# Side-chain swaps in an antibody Fv designed against a Pcc1-like subunit

The target is the KEOPS complex Pcc1-like subunit from a Thermoproteota archaeon.

Target sequence: MEVTLSITIRIEGERSLIERIRNALLPDFISTILDDNVEIRGRKAVWKINLAAETISRLRAITNSMLRAISLALEIENILEGMEKDLNNKLNK

Starting Fv, with heavy and light chains each numbered sequentially: VH: QVQLVQSGAEVKKPGASVKVSCKASGYNFLERVLVWVRQAPGQGLEWMGDLDLDDGKTFYSENFKGRVTMTRDTSTSTVYMELSSLRSEDTAVYYCARKYSNSPRFAHWGQGTLVTVSS VL: DIQMTQSPSSLSASVGDRVTITCQASQDISFYLSWYQQKPGKAPKLLIYYALALEDGVPSRFSGSGSGQDYTLTISSLQPEDFATYYCLQHKNNLTTFGQGTKLEIK

Folding the sequences together gives this model.
Amino acid sequence: MEVTLSITIRIEGERSLIERIRNALLPDFISTILDDNVEIRGRKAVWKINLAAETISRLRAITNSMLRAISLALEIENILEGMEKDLNNKLNK
Amino acid sequence: QVQLVQSGAEVKKPGASVKVSCKASGYNFLERVLVWVRQAPGQGLEWMGDLDLDDGKTFYSENFKGRVTMTRDTSTSTVYMELSSLRSEDTAVYYCARKYSNSPRFAHWGQGTLVTVSS
Amino acid sequence: DIQMTQSPSSLSASVGDRVTITCQASQDISFYLSWYQQKPGKAPKLLIYYALALEDGVPSRFSGSGSGQDYTLTISSLQPEDFATYYCLQHKNNLTTFGQGTKLEIK
């Protein structure tokens, strides 16, 4: 029996943040994802990432890899925001 | 394996209409959009429009809006492109292709249909 | 509208050469770009999608690179069967625009 399994990862947030993390991540996942879409909603954006595989094991592996990458990208953005805030405070001293 | 087979060559007079068919065999759940592209002799490729095979929604190039109609027959797995008010500059090879929904991945192409418009 | 400009319009190269063809978009197309090869009398054949990914069954001598507005197709060691016209295609915001094509002549 042959089946195709798919999931969609949906990430919603501030537009510039979504665009930055997509630009950072997409080159590493281009051959892994099925396709993607970014829908702009004013100052917000929704990034939908479609993944597909013929086995649950394969789908779980690529999904987990993508989720780990997203988590890291968001953590880096949070650190950079904190560093920018610290720098601005020092300059305004 | 997805294959796209198009209808045969057509010769039309200016002012007439032409209807080109594109029949899919095989199934790829992920290639949900059928695209029409044409190529005039010695020229580049020109996008005409998309038809979503799941819901039948169409999105036409502004260059053809008002003259092009794309339809589907789900019972025969066939899509049709009709171009009206033909002019000599509509002489071209017309291709259908299938792609992933939001991807620039046009993975499967029909063999092309030559449409000649002459008086 | 997003316009696509390919360079060069044509070129000649020898078997074994490294060849590059470029496409420049009038605005950021965010990797929504693909490359196609077309031989006379035949339909286009997909080579590279999402700017970077090699389509299954396409020889590894073909590669894609770029981001933003500037994208490149590279053939690392030109073969006789690579004589063809090459097109880029952008598909951002469900609008499709082809580049004007690059005719690659061998020798």
């Amino acid at each position: 029996m042959e089946v195709t399994l798919s999931i969609t990862i949906r990430i919603e947030g501030e537009r510039s943040l979504i665009e930055r993390i997509r630009n950072a991540l997409l080159p590493d996942f281009i051959s892994t994802i099925l396709d993607d879409n970014v829908e702009i909603r004013g100052r917000k954006a929704v990034w939908k990432i479609n993944l597909a595989a013929e086995t649950i094991s394969r789908l779980r592996a690529i999904t987990n890899s993508m989720l780990r990458a997203i988590s890291l990208a968001l953590e880096i953005e949070n650190i950079l925001e904190g560093m920018e805030k610290d720098l601005n405070n020092k300059l305004n001293k | 394996q997805v294959q796209l087979v198009q209808s045969g060559a057509e010769v039309k007079k200016p002012g007439a209409s032409v209807k080109v068919s594109c029949k899919a065999s095989g199934y790829n759940f992920l290639e949900r959009v059928l695209v029409w592209v044409r190529q005039a002799p010695g020229q580049g490729l020109e996008w005409m429009g998309d038809l979503d095979l799941d819901d039948g929604k169409t999105f036409y190039s502004e260059n053809f809006k008002g003259r092009v109609t794309m339809t589907r027959d789900t019972s025969t797995s066939t899509v049709y492109m009709e171009l009206s008010s033909l002019r000599s500059e509509d002489t071209a090879v017309y291709y259908c292709a299938r792609k992933y929904s939001n991807s620039p991945r046009f993975a499967h192409w029909g063999q092309g249909t030559l449409v000649t418009v002459s008086s | 509208d997003i316009q696509m400009t390919q360079s060069p319009s044509s070129l000649s190269a020898s078997v074994g050469d490294r060849v590059t063809i470029t496409c420049q978009a009038s605005q950021d197309i965010s990797f929504y770009l693909s490359w196609y090869q077309q031989k006379p009398g035949k339909a286009p054949k997909l080579l590279i999608y999402y700017a970077l990914a090699l389509e299954d069954g396409v020889p590894s001598r073909f590669s894609g690179s770029g981001s933003g507005q500037d994208y490149t197709l590279t053939i690392s060691s030109l073969q006789p069967e690579d004589f063809a016209t090459y097109y880029c295609l952008q598909h951002k915001n469900n609008l499709t625009t082809f580049g004007q094509g690059t005719k690659l002549e061998i020798k």

All structures and outcomes described here are computational predictions, and none has been checked by experiment.

## 1. Heavy N102->W

Heavy N102->W, in CDR-H3, ranks higher than the starting design. The asparagine makes a backbone hydrogen bond to target D35 and lies against D35 and N37. Tryptophan keeps these contacts and extends over target D36, K48 and N50, while heavy L30 gains packing with target T4 and heavy Y100 with target D35. The broad indole probably helps by covering more of this polar strand surface. The variant becomes the incumbent, the design on which further swaps are built and judged.

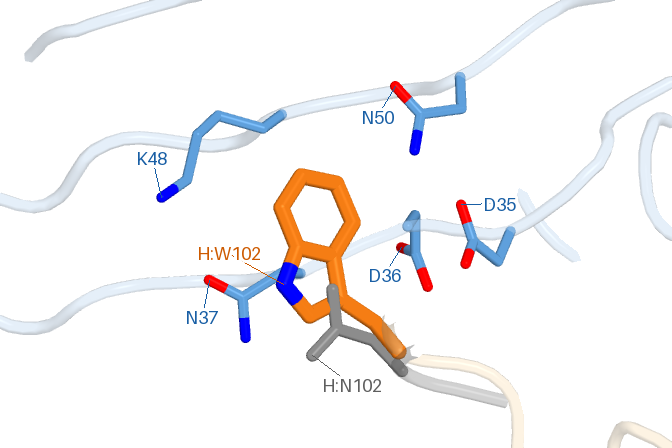
Heavy N102->W is shown with the old side chain in gray, the new one in orange, and target D35, D36, N37, K48 and N50 in blue. These views use one predicted model apiece and draw its polar contacts as dashes; the discussion ignores those that don't recur across predictions.

## 2. Light S30->Y

Light S30->Y, in CDR-L1, underperforms the incumbent in silico. Both residues make a backbone hydrogen bond to target R22, and tyrosine adds packing and a hydrogen bond with E19 on the same target helix. These added contacts do not explain the decline. Serine stays.

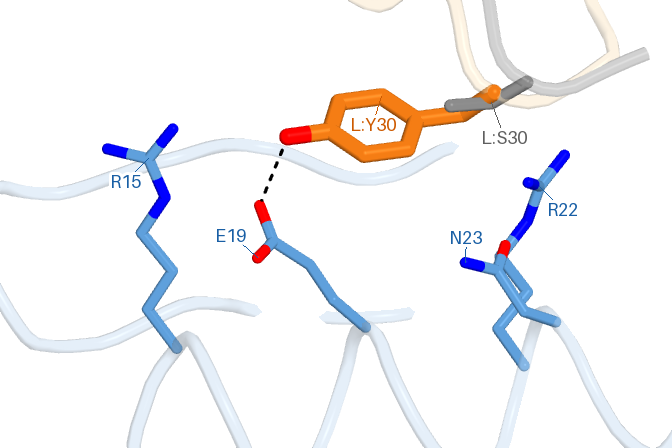
Light S30->Y is shown beside target R15, E19, R22 and N23.

## 3. Heavy W102->N, light L52->E and light A53->N

Together, heavy W102->N, light L52->E and light A53->N rank far lower, and the variant is discarded. It has no reliably predicted placement on the target. In the incumbent, light L52 and A53 of CDR-L2 rest against target I30, with the leucine also covering target P27. Polar replacements may suit that hydrophobic patch poorly, compounding the loss of the tryptophan, although neither light swap is tested alone.

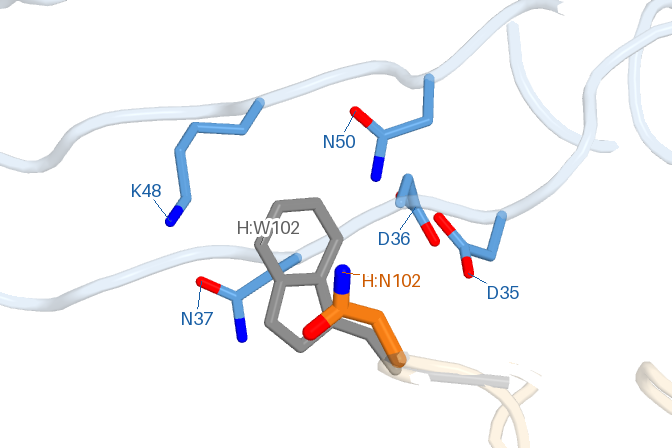
Heavy W102->N is shown with target D35, D36, N37, K48 and N50.

## 4. Heavy W102->R

Heavy W102->R is predicted to diminish binding. Arginine keeps the backbone bond to target D35 and both touches and hydrogen-bonds to N37, but gives up the rest of the indole's packing. Heavy L30 also loses target T4, and heavy Y100 and S101 lose target D35. A flexible cation seems a poor substitute for a flat ring, even beside aspartates, so tryptophan is kept.

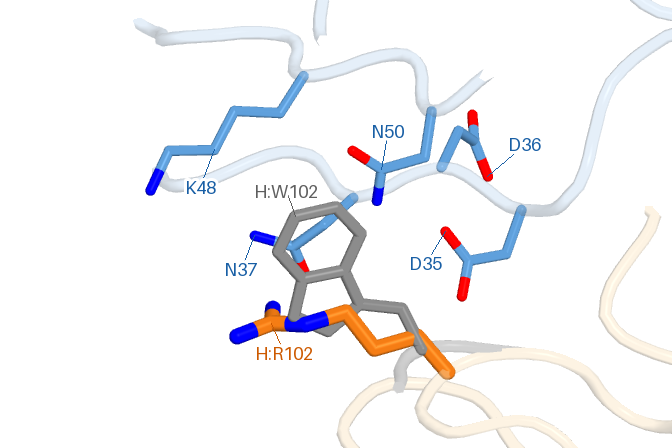
Heavy W102->R appears alongside target D35, D36, N37, K48 and N50.

## 5. Heavy F29->Y, light S30->R and light Y32->A

The variant combining heavy F29->Y, light S30->R and light Y32->A underperforms severely in silico, and no dependable complex emerges. In the incumbent, heavy F29 touches target T4, light S30 bonds to target R22, and light Y32 packs against and hydrogen-bonds to target R22 and D36. Removing that tyrosine's ring and hydroxyl is a plausible cause, but this variant cannot separate the swaps. None is carried forward.

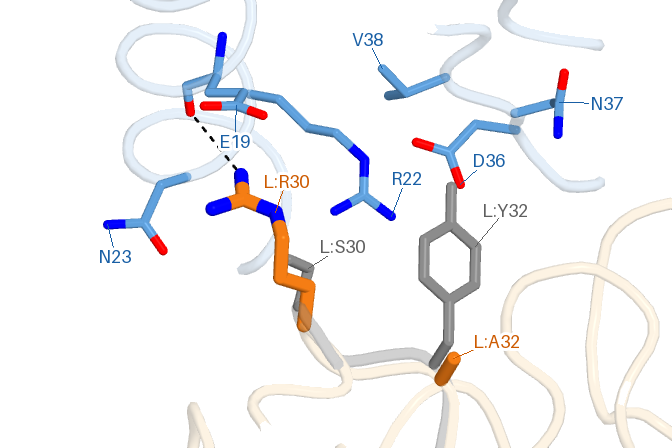
Light Y32->A and light S30->R are shown near target E19, R22, D36 and V38.

## 6. Light F31->L

Light F31->L, in CDR-L1, ranks about level with the incumbent. Leucine covers target L26 and P27 as phenylalanine does, suggesting that an aliphatic side chain suffices on this nonpolar patch. Heavy Y100 loses its packing with target D35 at no evident cost. The incumbent stands.

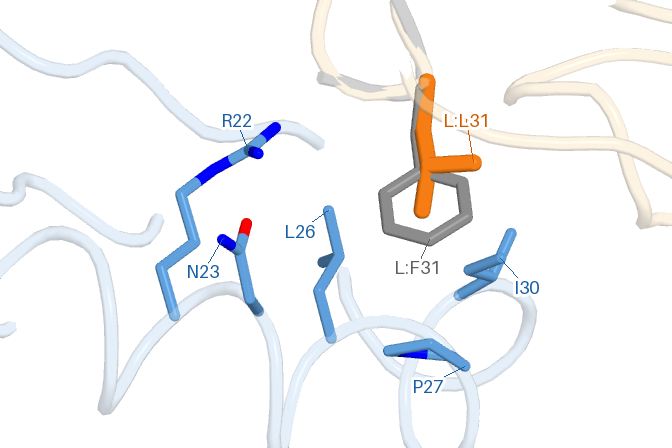
Light F31->L is drawn with target L26, P27 and their neighbors.

## 7. Heavy W102->T

With heavy W102->T, the design ranks lower. Threonine retains the backbone bond to target D35 and adds hydrogen bonds to D35 and the D36 backbone, but the indole's packing disappears. So do the contacts of heavy L30 with target T4 and heavy S101 with target D35. As with arginine, new hydrogen bonds apparently cannot repay the lost coverage, and tryptophan remains.

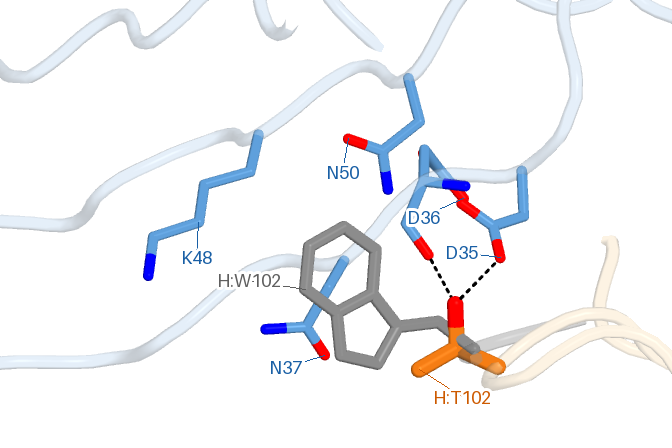
Heavy W102->T is shown against target D35, D36, N37, K48 and N50.

## 8. Heavy F29->Y

Heavy F29->Y, in CDR-H1, leaves predicted binding essentially unchanged. Phenylalanine rests on target T4, whereas tyrosine finds no persistent partner, so that contact probably contributes little. The swap is not adopted.

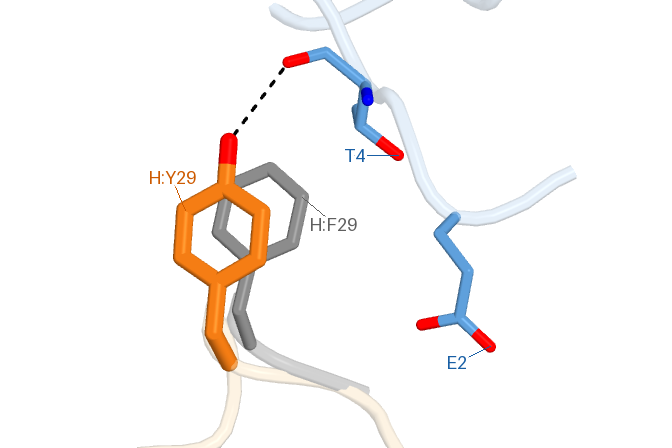
Heavy F29->Y is shown near target E2 and T4.

## 9. Heavy Y100->S

Heavy Y100->S, in CDR-H3, is predicted to boost binding. Tyrosine lies against target L34 and D35, while serine still touches L34 and now hydrogen-bonds to D35. A hydroxyl on a short side chain may be better placed to meet the carboxylate than one at the end of a ring. This variant, which also carries heavy W102, becomes the incumbent.

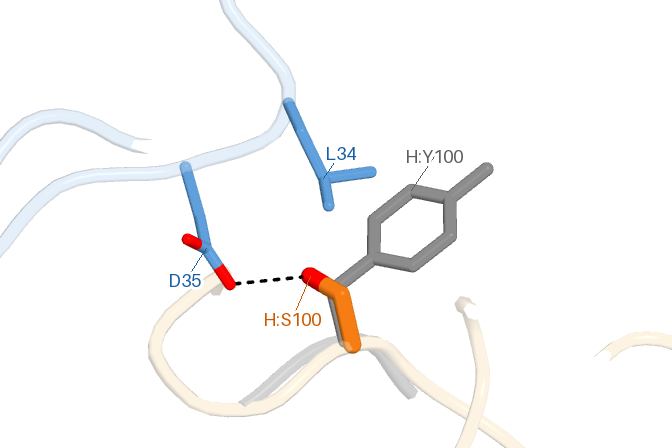
Heavy Y100->S is shown with target L34 and D35.

## 10. Heavy N28->S

Heavy N28->S, in CDR-H1, performs on a par with the incumbent in silico. Neither residue engages the target consistently, which fits the lack of effect. Asparagine is retained.

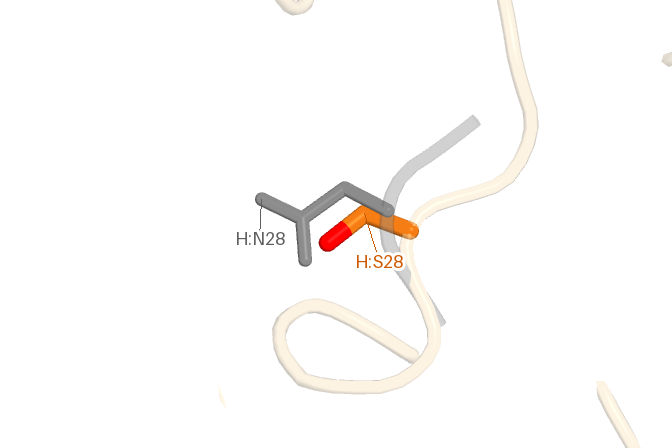
Heavy N28->S is shown with no target residue close enough to draw.

## 11. Light F31->L

Repeated in the presence of heavy S100, light F31->L again makes no appreciable difference to the ranking. Contact with target L26 and P27 persists, supporting the idea that either hydrophobic side chain can serve. The incumbent keeps phenylalanine.

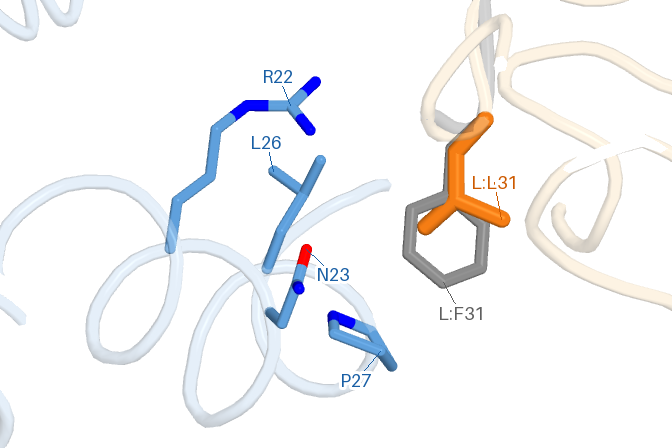
Light F31->L appears beside target R22, N23, L26 and P27.

## 12. Light L52->W

Light L52->W underperforms in silico and is set aside. Leucine spans target P27 and I30, but tryptophan reaches only I30. Light Y50 also loses target I33, and light A53 loses target I30. The bulkier ring probably disturbs the fit of CDR-L2 against the helix.

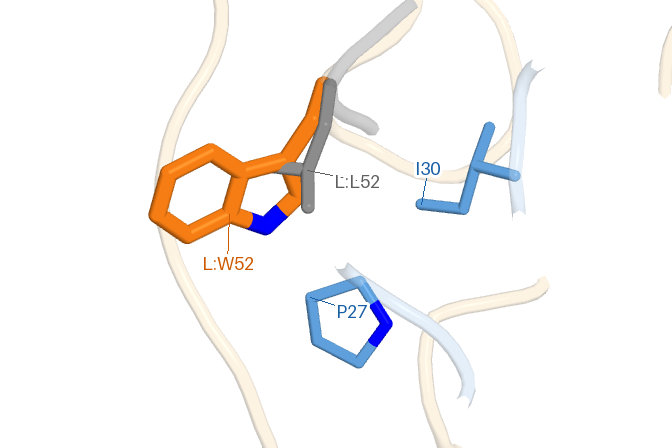
Light L52->W is shown with target P27 and I30.

## 13. Light Y32->L

Light Y32->L is predicted to diminish binding sharply, and the Fv can no longer be placed with confidence. Leucine has neither the ring nor the hydroxyl with which tyrosine engages target R22 and D36, so a polar aromatic bridge between helix and strand appears central to the interface. This strengthens the suspicion about light Y32->A in variant 5. Tyrosine stays.

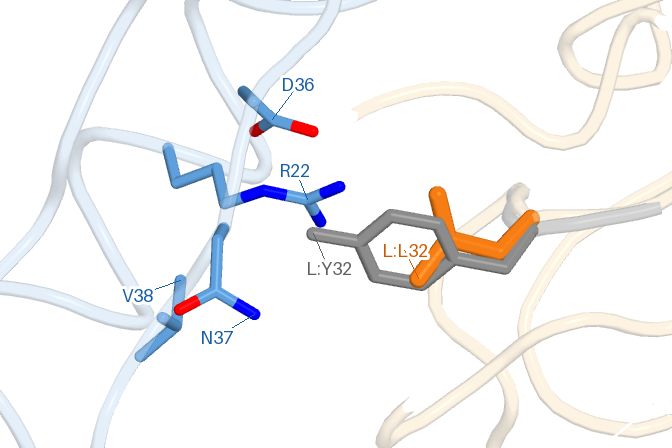
Light Y32->L, laid onto the earlier design's pose, is shown with target R22, D36, N37 and V38.

## 14. Light A53->I

The light A53->I variant ranks lower than the incumbent. Isoleucine keeps alanine's contact with target I30 and adds S31, but light Y50 loses its packing with target I33, as it does in variant 12. Extra bulk in CDR-L2 may again shift that tyrosine. Alanine is kept.

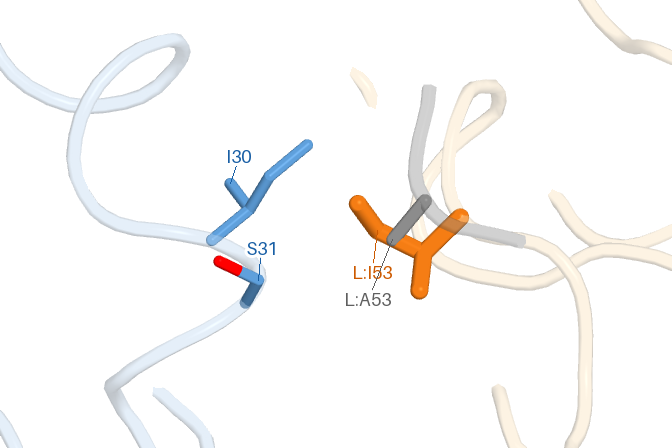
Light A53->I is drawn next to target I30 and S31.

## 15. Light S30->Y, light Y50->M and light L52->V

Combining light S30->Y, Y50->M and L52->V gives a variant that ranks far lower, with no trustworthy binding geometry. In the incumbent, light Y50 lies across target L26, I30, I33, D35 and D36 and hydrogen-bonds to D36. Methionine is unlikely to reproduce this, and valine may fall short of target P27 and I30, but the loss cannot be assigned to any one swap. The incumbent is unchanged.

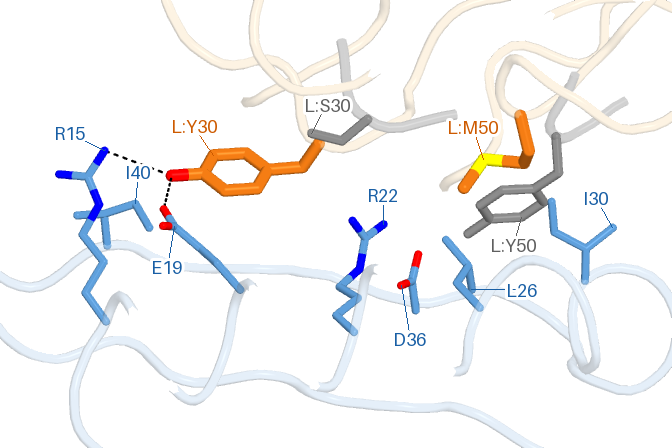
Light Y50->M and light S30->Y are shown with target residues including E19, R22, L26, I30 and D36.

## 16. Heavy F29->S

Predicted binding holds roughly steady with heavy F29->S. Serine only grazes target T4, where phenylalanine makes fuller contact, again suggesting that the ring is dispensable for the interface. The swap is not taken up.

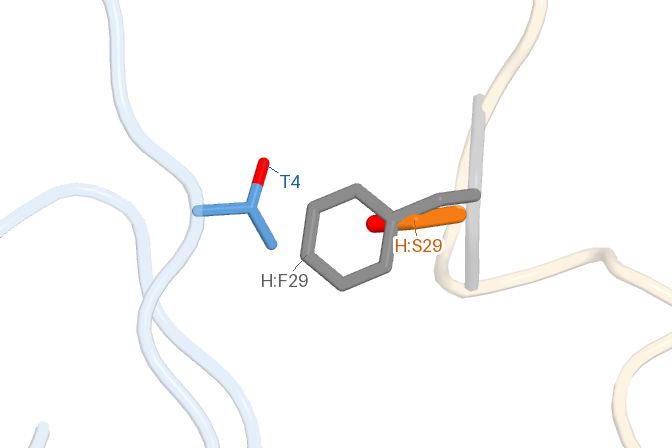
Heavy F29->S is shown beside target T4.

## 17. Heavy F29->R, light S30->Y and light F31->W

Heavy F29->R, light S30->Y and light F31->W together outperform the incumbent in silico, and all are adopted. Light Y30 keeps the backbone bond to target R22, hydrogen-bonds to R15 and E19, and lies against E19, V38 and I40. Light W31 covers target N23 as well as L26 and P27, while heavy R29 leaves target T4 and makes no lasting contact. Nearby, light Y32 gains a hydrogen bond to the target V38 backbone and framework residue light Y49 meets target I30, although light Y50 loses target I33 and D35.

Light Y30 engages more of the target here than in variant 2, where it ranks lower alone. The adjacent tryptophan may help seat it, but the background also differs by heavy S100, and no single swap can be credited.

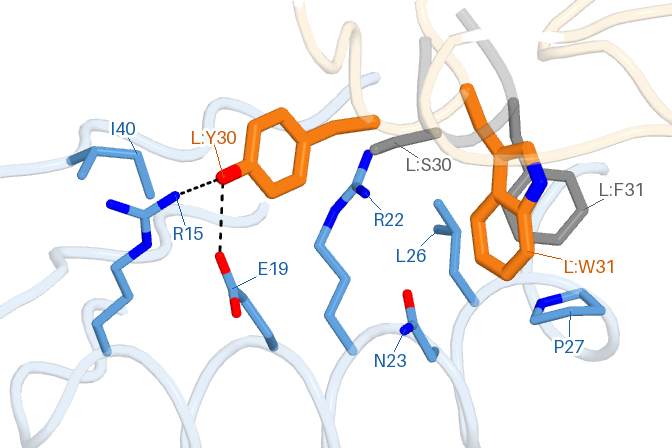
Light S30->Y and light F31->W are shown with target R15, E19, R22, N23, L26, P27 and I40.

## Final design and predicted preferences

Variant 17 is the best design overall and ranks far higher than the start, with a confidently predicted interface. It carries heavy F29->R, Y100->S and N102->W, plus light S30->Y and F31->W.

Final sequence: VH: QVQLVQSGAEVKKPGASVKVSCKASGYNRLERVLVWVRQAPGQGLEWMGDLDLDDGKTFYSENFKGRVTMTRDTSTSTVYMELSSLRSEDTAVYYCARKSSWSPRFAHWGQGTLVTVSS VL: DIQMTQSPSSLSASVGDRVTITCQASQDIYWYLSWYQQKPGKAPKLLIYYALALEDGVPSRFSGSGSGQDYTLTISSLQPEDFATYYCLQHKNNLTTFGQGTKLEIK

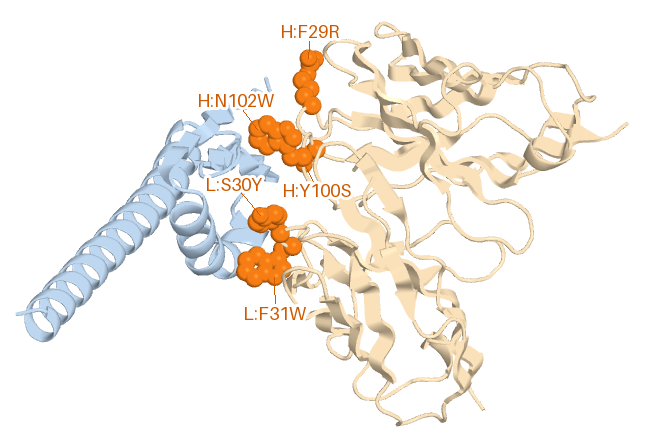
The final complex is shown with the target in pale blue, the binder in pale orange and the side chains that differ from the start as orange spheres.

The predictions favor a binder that spans the target's helix and neighboring strands with aromatic side chains. Light Y32 and Y50 appear to anchor it, both hydrogen-bonding to target D36 while contacting the helix. On the strands, the preferred arrangement is a broad tryptophan at heavy 102 and a small hydrogen-bond donor at heavy 100, supported by CDR-H3 backbone bonds to target D35 and by heavy L30 against target L34. The target's L26, P27 and I30 patch suits a hydrophobic residue at light 31, leucine at light 52 and alanine at light 53. Tyrosine at light 30 is favored only in the combination that includes light W31, while heavy 28 and 29 seem to matter little.

The predictions argue against replacing the anchoring tyrosines, enlarging light 52 or 53, or trading the coverage of heavy W102 for hydrogen bonds. More tentatively, they also disfavor polar side chains at light 52 and 53.